Q: The target is an HNH endonuclease from Pseudomonadota: MFLKKQHLMESIGAECNNWRNNWSYVQHQKKMVIFGAWDYQTDNDKALILHKDWQTKDGRKQPGYTEAIKHIEFLKQGYELYTFSQENISGDDENPKVGTIGQDVERRVLKFIDGGWYAYKDDYLYLPDEIEYSELKYHEGSRKLIQVNAYERNRDAREKCIKIHGAICKACGFDFERTYGEHGKGFIHVHHIVPISLIGKRYVVNPETDLIPLCPNCHAMVHRYKDNELGLDALKALILS

The starting minibinder is: DDVPELFGELAELARAVEDYPTFVRRARAIVERYRPRLDPELDPQVRRYFRSYLAHAEGVFARRARERRRR

Predicted complex (target, then binder):
Amino acid sequence: MFLKKQHLMESIGAECNNWRNNWSYVQHQKKMVIFGAWDYQTDNDKALILHKDWQTKDGRKQPGYTEAIKHIEFLKQGYELYTFSQENISGDDENPKVGTIGQDVERRVLKFIDGGWYAYKDDYLYLPDEIEYSELKYHEGSRKLIQVNAYERNRDAREKCIKIHGAICKACGFDFERTYGEHGKGFIHVHHIVPISLIGKRYVVNPETDLIPLCPNCHAMVHRYKDNELGLDALKALILS
Amino acid sequence: DDVPELFGELAELARAVEDYPTFVRRARAIVERYRPRLDPELDPQVRRYFRSYLAHAEGVFARRARERRRR
């Protein structure tokens, strides 16, 4: 039972203090926190992974709760939340028994609602020059794409671009902070004028001349036709017409 | 394939030159020097990227000129 979870967690380098009793796991090198997500506590959008009422059961402290709370604190320190699926085969949600478990961990977003910690689907929008597609490992006999935001690999250059050019679209002038206030502060896409695939691994990006801030709408229009990407001058001309 | 070297040289030129007309003239000369060394099937893409680079650089040099006047 717990050996299935232990094997999965060890395959990704995750650890916990007690394999028999833990509900959650941590991988410190990759800054991951991993929870099991029971099928009966999961719907299309979210899974309940921890609740304040689980601290005790039948008058006894539950050993997994204390460590799970510690793992939640790592999420506040910038660790990323992941879940794997757990099938309950017992027919009794108060006394679940693990059947099949998912062989993949999936990235989630944590929300705390009415005493429960919920793992939501990640709704991040990806665009072509912020995403690299790669073949994914199997998940119960299927393949799943791991989306990699290409701009996350060079965060220093992205930050310098925004500092130099501002968080205002160079094509249409859209300003997220002006429209959405503090919620929109600093939000903008950063576009590589020369595709990352052509620049390669030895090219030193110059944030001033090689990168340009674009709103998501304009950024999508640049990439609308894969074989005929729209240049900045042409995009501006379309906007003004 | 020398496309990274071409755009690396353009980035260095942008650091070394103070005005946009001089940048454009010398940038075009650099592109022509690289053209025989590039895969001809990439030529349409390189031209498109170069035009976008020039369009963006115009704003860069305008900002730099404005900042120089404030100093």

A: All structures and binding effects here are computed estimates, untested by experiment.

Q: What happens with R to W at position 15 and R to Y at position 63 of the binder?

A: The design ranks worse. R15 in helix 1 lies against the target's N206, and R63 in helix 3 forms a salt bridge with the target's E208. Tyrosine cannot supply that charge, but no reliable pose emerges, and neither substitution can be singled out.

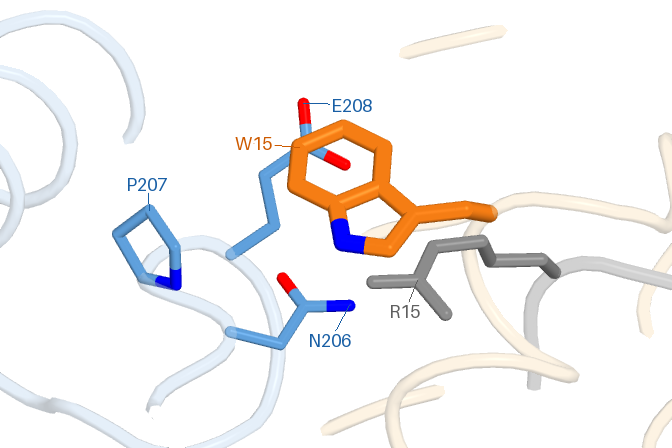
R to W at position 15 near target N206, P207 and E208, with the old side chain gray, the new one orange and target residues blue. Dashes in these pictures mark polar contacts in a single prediction; the description keeps to bonds found in a majority of the models.

Q: And Y to F at position 53?

A: The ranking is about the same, so the starting design remains the current lead. Y53 in helix 3 touches target I193 and hydrogen bonds to T209 and D210. Phenylalanine only rests against T209, suggesting that the hydroxyl's bonds are dispensable here.

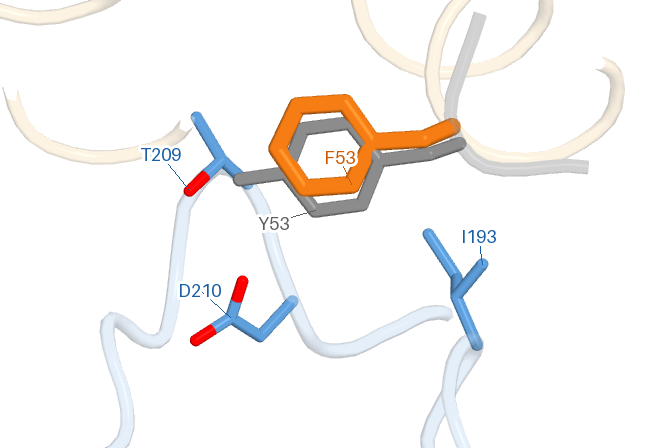
Y to F at position 53, with target I193, T209 and D210.

Q: What about R to A at position 51 and R to I at position 64?

A: Predicted affinity is lower. These helix 3 arginines pair with the target's D233 and E208, respectively. The design cannot be placed with confidence, and losing either positive charge could be responsible.

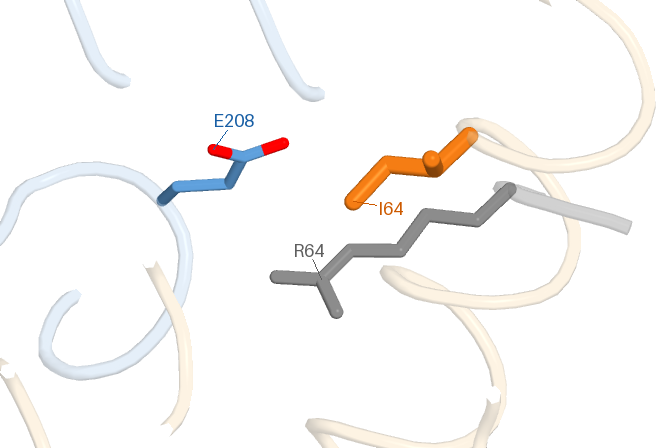
R to I at position 64, with target E208.

Q: How does Y to L at position 49 fare with V to L at position 60?

A: This is expected to be a weaker binder. Along helix 3, Y49 covers the target's hydrophobic V194, P195 and L198, while V60 touches its E208. Leucine keeps both positions nonpolar, so shape may matter, though the pose is too uncertain to tell.

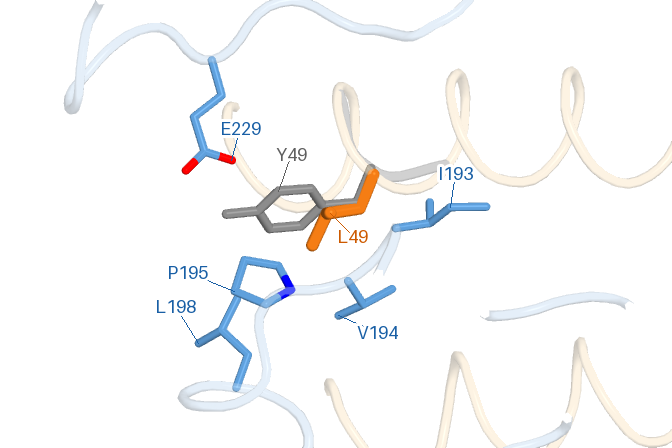
Y to L at position 49, overlaid on the earlier pose, with target I193, V194, P195, L198 and E229.

Q: And Y to E at position 49 alone?

A: It is predicted to impair binding. There is no dependable pose, but a carboxylate is probably a poor match for the nonpolar target patch that tyrosine covers.

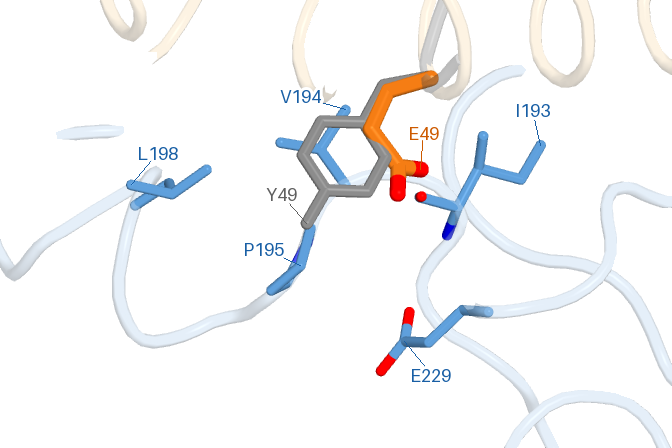
Y to E at position 49, overlaid on the earlier pose, with target I193, V194, P195, L198 and E229.

Q: What about R to A at position 48 and R to Q at position 64?

A: The modelled interface deteriorates, and the starting design stays ahead. R48 in helix 3 hydrogen bonds to the backbone of target E229, which alanine's side chain cannot do. Glutamine also gives up R64's salt bridge. With the placement unresolved, either loss could matter.

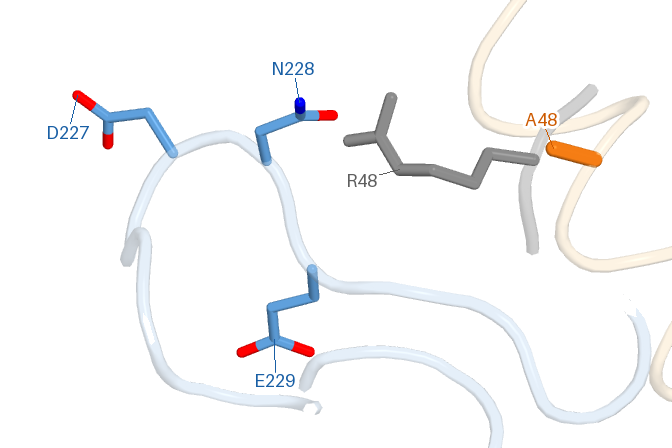
R to A at position 48, with target D227, N228 and E229.

Q: What comes of A to F at position 55 and R to Y at position 71?

A: Predicted affinity is higher, and this becomes the current lead. A55 in helix 3 hardly reaches target D233, whereas phenylalanine lies against L232, D233 and K236 on a target helix. Position 71, at the binder's tail, makes no lasting contact either way. The added packing is the likelier explanation, although the substitutions are not separated.

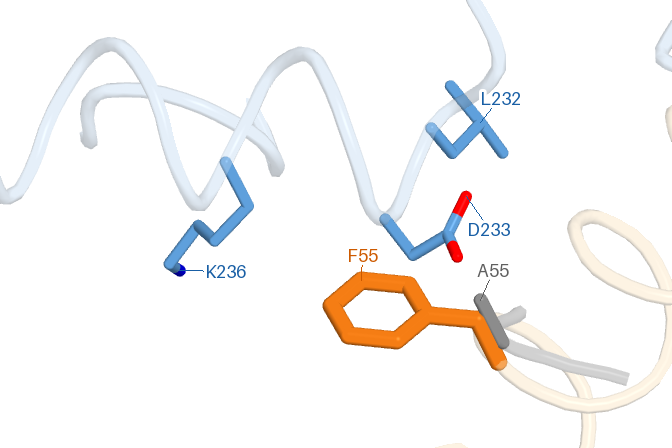
A to F at position 55, with target L232, D233 and K236.

Q: And H to L at position 56?

A: The design ranks far worse. H56 in helix 3 nestles among target H165, I193, T209 and I212 and hydrogen bonds to the backbone of E208 and L211. Leucine yields no reliable pose, plausibly because this site needs a ring that can both pack and hydrogen bond.

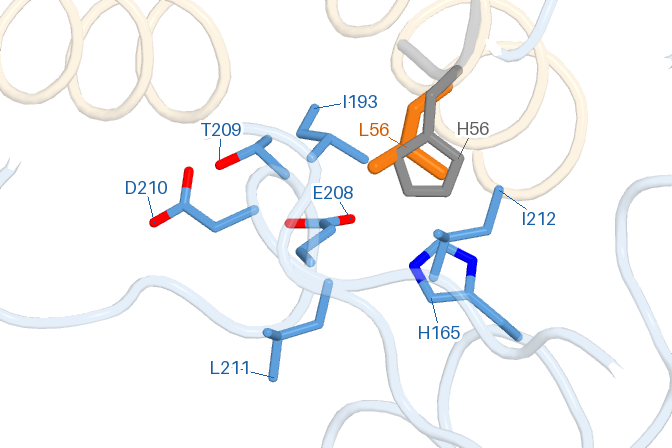
H to L at position 56, with target H165, I193 and E208 through I212.

Q: What does F to S at position 7 do?

A: Predicted affinity is much lower. F7 in helix 1 presses against the target's V194 and Y203. The new pose is uncertain, but small, polar serine would presumably leave that hydrophobic surface uncovered.

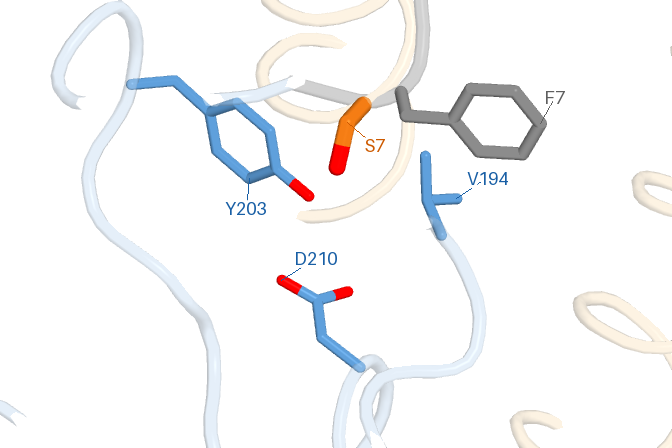
F to S at position 7, overlaid on the earlier pose, with target V194, Y203 and D210.

Q: How about P to Y at position 4 and A to P at position 11?

A: The ranking hardly moves, and neither helix 1 substitution is kept. Y4 retains proline's contact with target I199 but loses R202. P11 rests on target Y203 and N206, which alanine only grazes. Meanwhile, binder F7 loses target Y203 and binder Y49 loses target V194, so gains and losses may cancel.

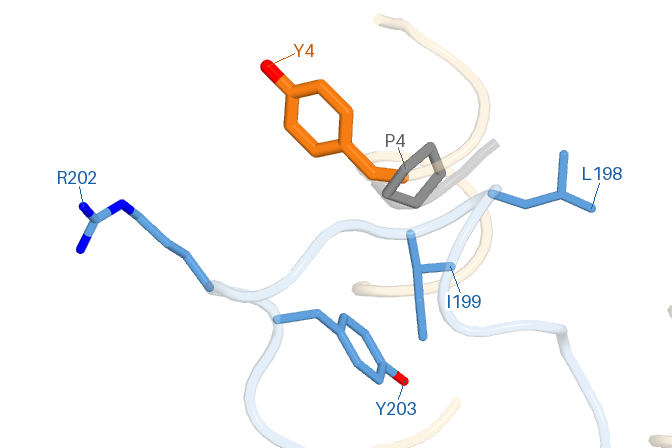
P to Y at position 4, with target L198, I199, R202 and Y203.

Q: And Y to F at both positions 49 and 53?

A: A much weaker binder is expected. Both rings lose their hydroxyls, and no trustworthy pose remains. F53 alone was neutral in the starting design, so suspicion falls on F49 or the combination, but Y49's nonpolar contacts do not explain the drop.

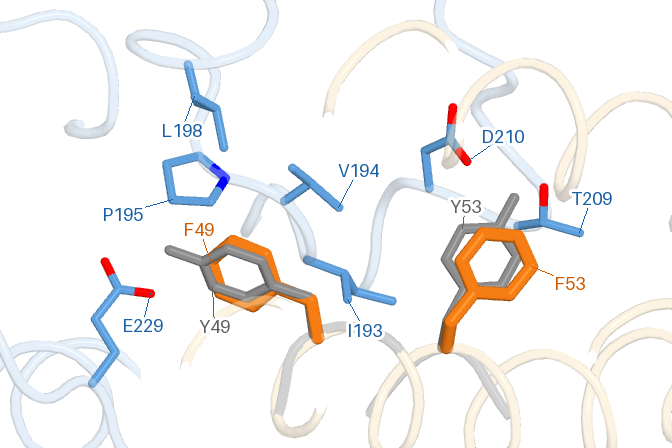
Y to F at positions 49 and 53, overlaid on the earlier pose, with target I193, V194, P195, L198, T209, D210 and E229.

Q: What about R to N at position 15 and F to K at position 55?

A: The pair is predicted to impair binding. Asparagine shortens the side chain facing target N206, and lysine replaces the ring on target L232 with a charge near K236. Either could contribute, and the design has no clear placement.

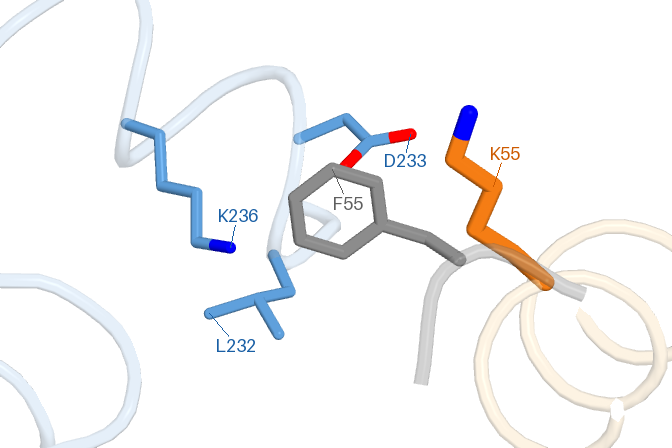
F to K at position 55, with target L232, D233 and K236.

Q: What happens with A to Q at position 11?

A: Predicted affinity is far higher, making this the current lead. Where alanine merely brushes the target, glutamine hydrogen bonds to its Y203, D210 and V204 backbone and lies along N206. Its reach and its amide, both donor and acceptor, seem to suit this polar site. The gain comes despite binder R15 losing target N206 and binder Y49 losing target V194.

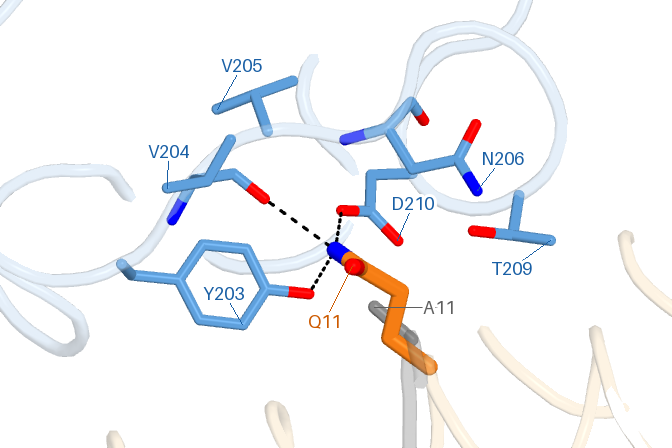
A to Q at position 11, with target Y203 through N206, T209 and D210.

Q: And P to L at position 4 with Y to V at position 49?

A: The modelled interface improves, and both carry forward. Position 4 moves from target I199 to R202 and Y203. V49 keeps target P195 and L198 and regains V194. Binder F7, Q45 and Y53 also pick up target I199, L198 and V194, respectively, while binder E5 loses its salt bridge to target R202. Compact valine may let the helices settle closer, but L4 could equally account for the gain.

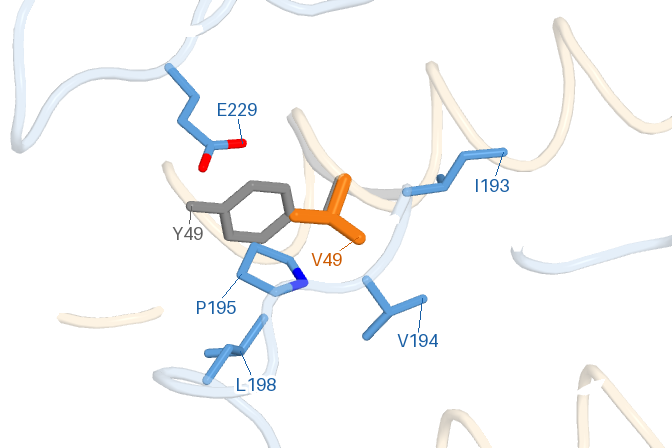
Y to V at position 49, with target I193, V194, P195, L198 and E229.

Q: How do R to Y at position 15 and F to I at position 55 fare?

A: They rank worse. Unlike R15, which now scarcely meets the target, Y15 hydrogen bonds to its N206 and E208 and touches T209. Binder V46 also gains target L198. I55 keeps target L232 and D233 but loses K236. The missing ring may outweigh those additions, though Y15 could carry its own cost.

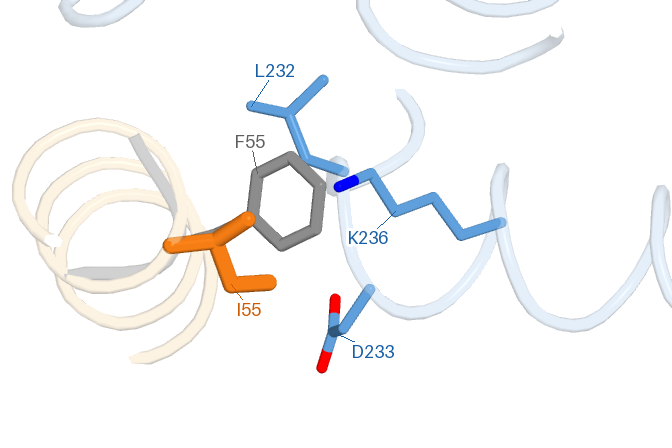
F to I at position 55, with the old binder overlaid on the new pose, beside target L232, D233 and K236.

Q: What about V to M at position 3 and Q to F at position 45?

A: Predicted affinity is essentially unchanged, so the current lead stands. M3 gives up valine's contacts with target L198 and I199, while position 45 in helix 3 switches from target L198 to P195. Binder R48 gains target G231, but binder L4, F7 and L42 lose some packing. The larger side chains appear to rearrange contacts without net benefit.

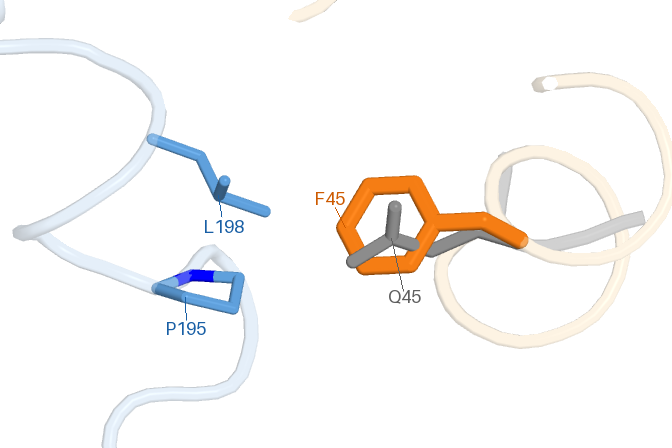
Q to F at position 45, with target P195 and L198.

Q: And G to Q at position 8 with Y to K at position 53?

A: This is expected to be a stronger binder and becomes the current lead. Q8 in helix 1 rests on target Y203, which glycine barely reaches. K53 keeps target V194, gives up I193, and trades tyrosine's hydrogen bonds to T209 and D210 for a salt bridge with D210. Binder F7 gains target L198 as binder L42 loses it, and binder F55 gains target I212. Charge pairing and added packing may both help, but their shares are unknown.

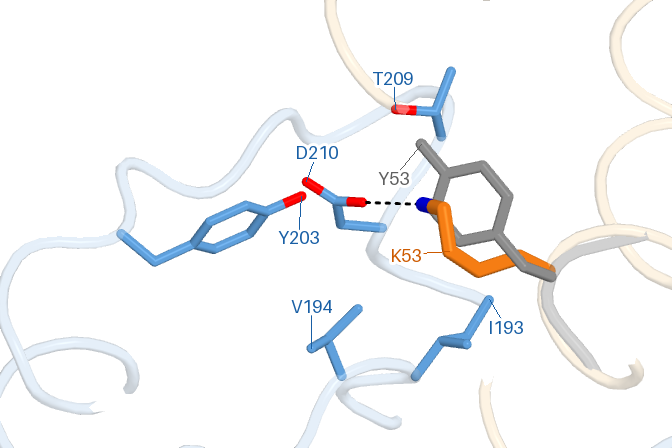
Y to K at position 53, with target I193, V194, Y203, T209 and D210.

Q: Which design is best overall?

A: That last one, which ranks far better than the start and has a confidently predicted interface. It carries L4, Q8, Q11, V49, K53, F55 and Y71: DDVLELFQELQELARAVEDYPTFVRRARAIVERYRPRLDPELDPQVRRVFRSKLFHAEGVFARRARERRRY

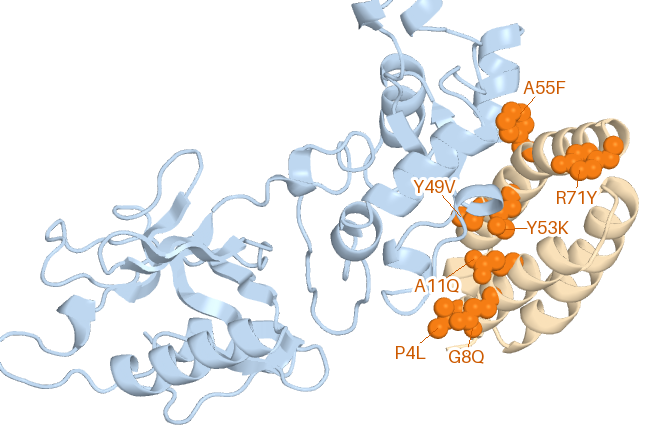
The final complex, with the target pale blue, the binder pale orange and side chains that differ from the start as orange spheres.

Q: What does this target want from a binder?

A: The predictions favor an aromatic F7 against target V194 and Y203, H56 bonding to the target backbone at E208 and L211, and Q11 bridging target Y203, V204 and D210. Single substitutions support each of these.

Paired substitutions give less certain support for binder F55 on the target's L232 helix, L4 and Q8 beside target Y203, compact V49 on the hydrophobic patch, and K53 opposite target D210. They also favor keeping binder arginines 48, 51, 63 and 64 facing the target's E229 backbone, D233 and E208.

The predictions argue against serine at binder position 7, leucine at 56 and glutamate at 49. Designs with leucine or phenylalanine at 49, or lysine or isoleucine at 55, also rank worse, though always alongside another substitution.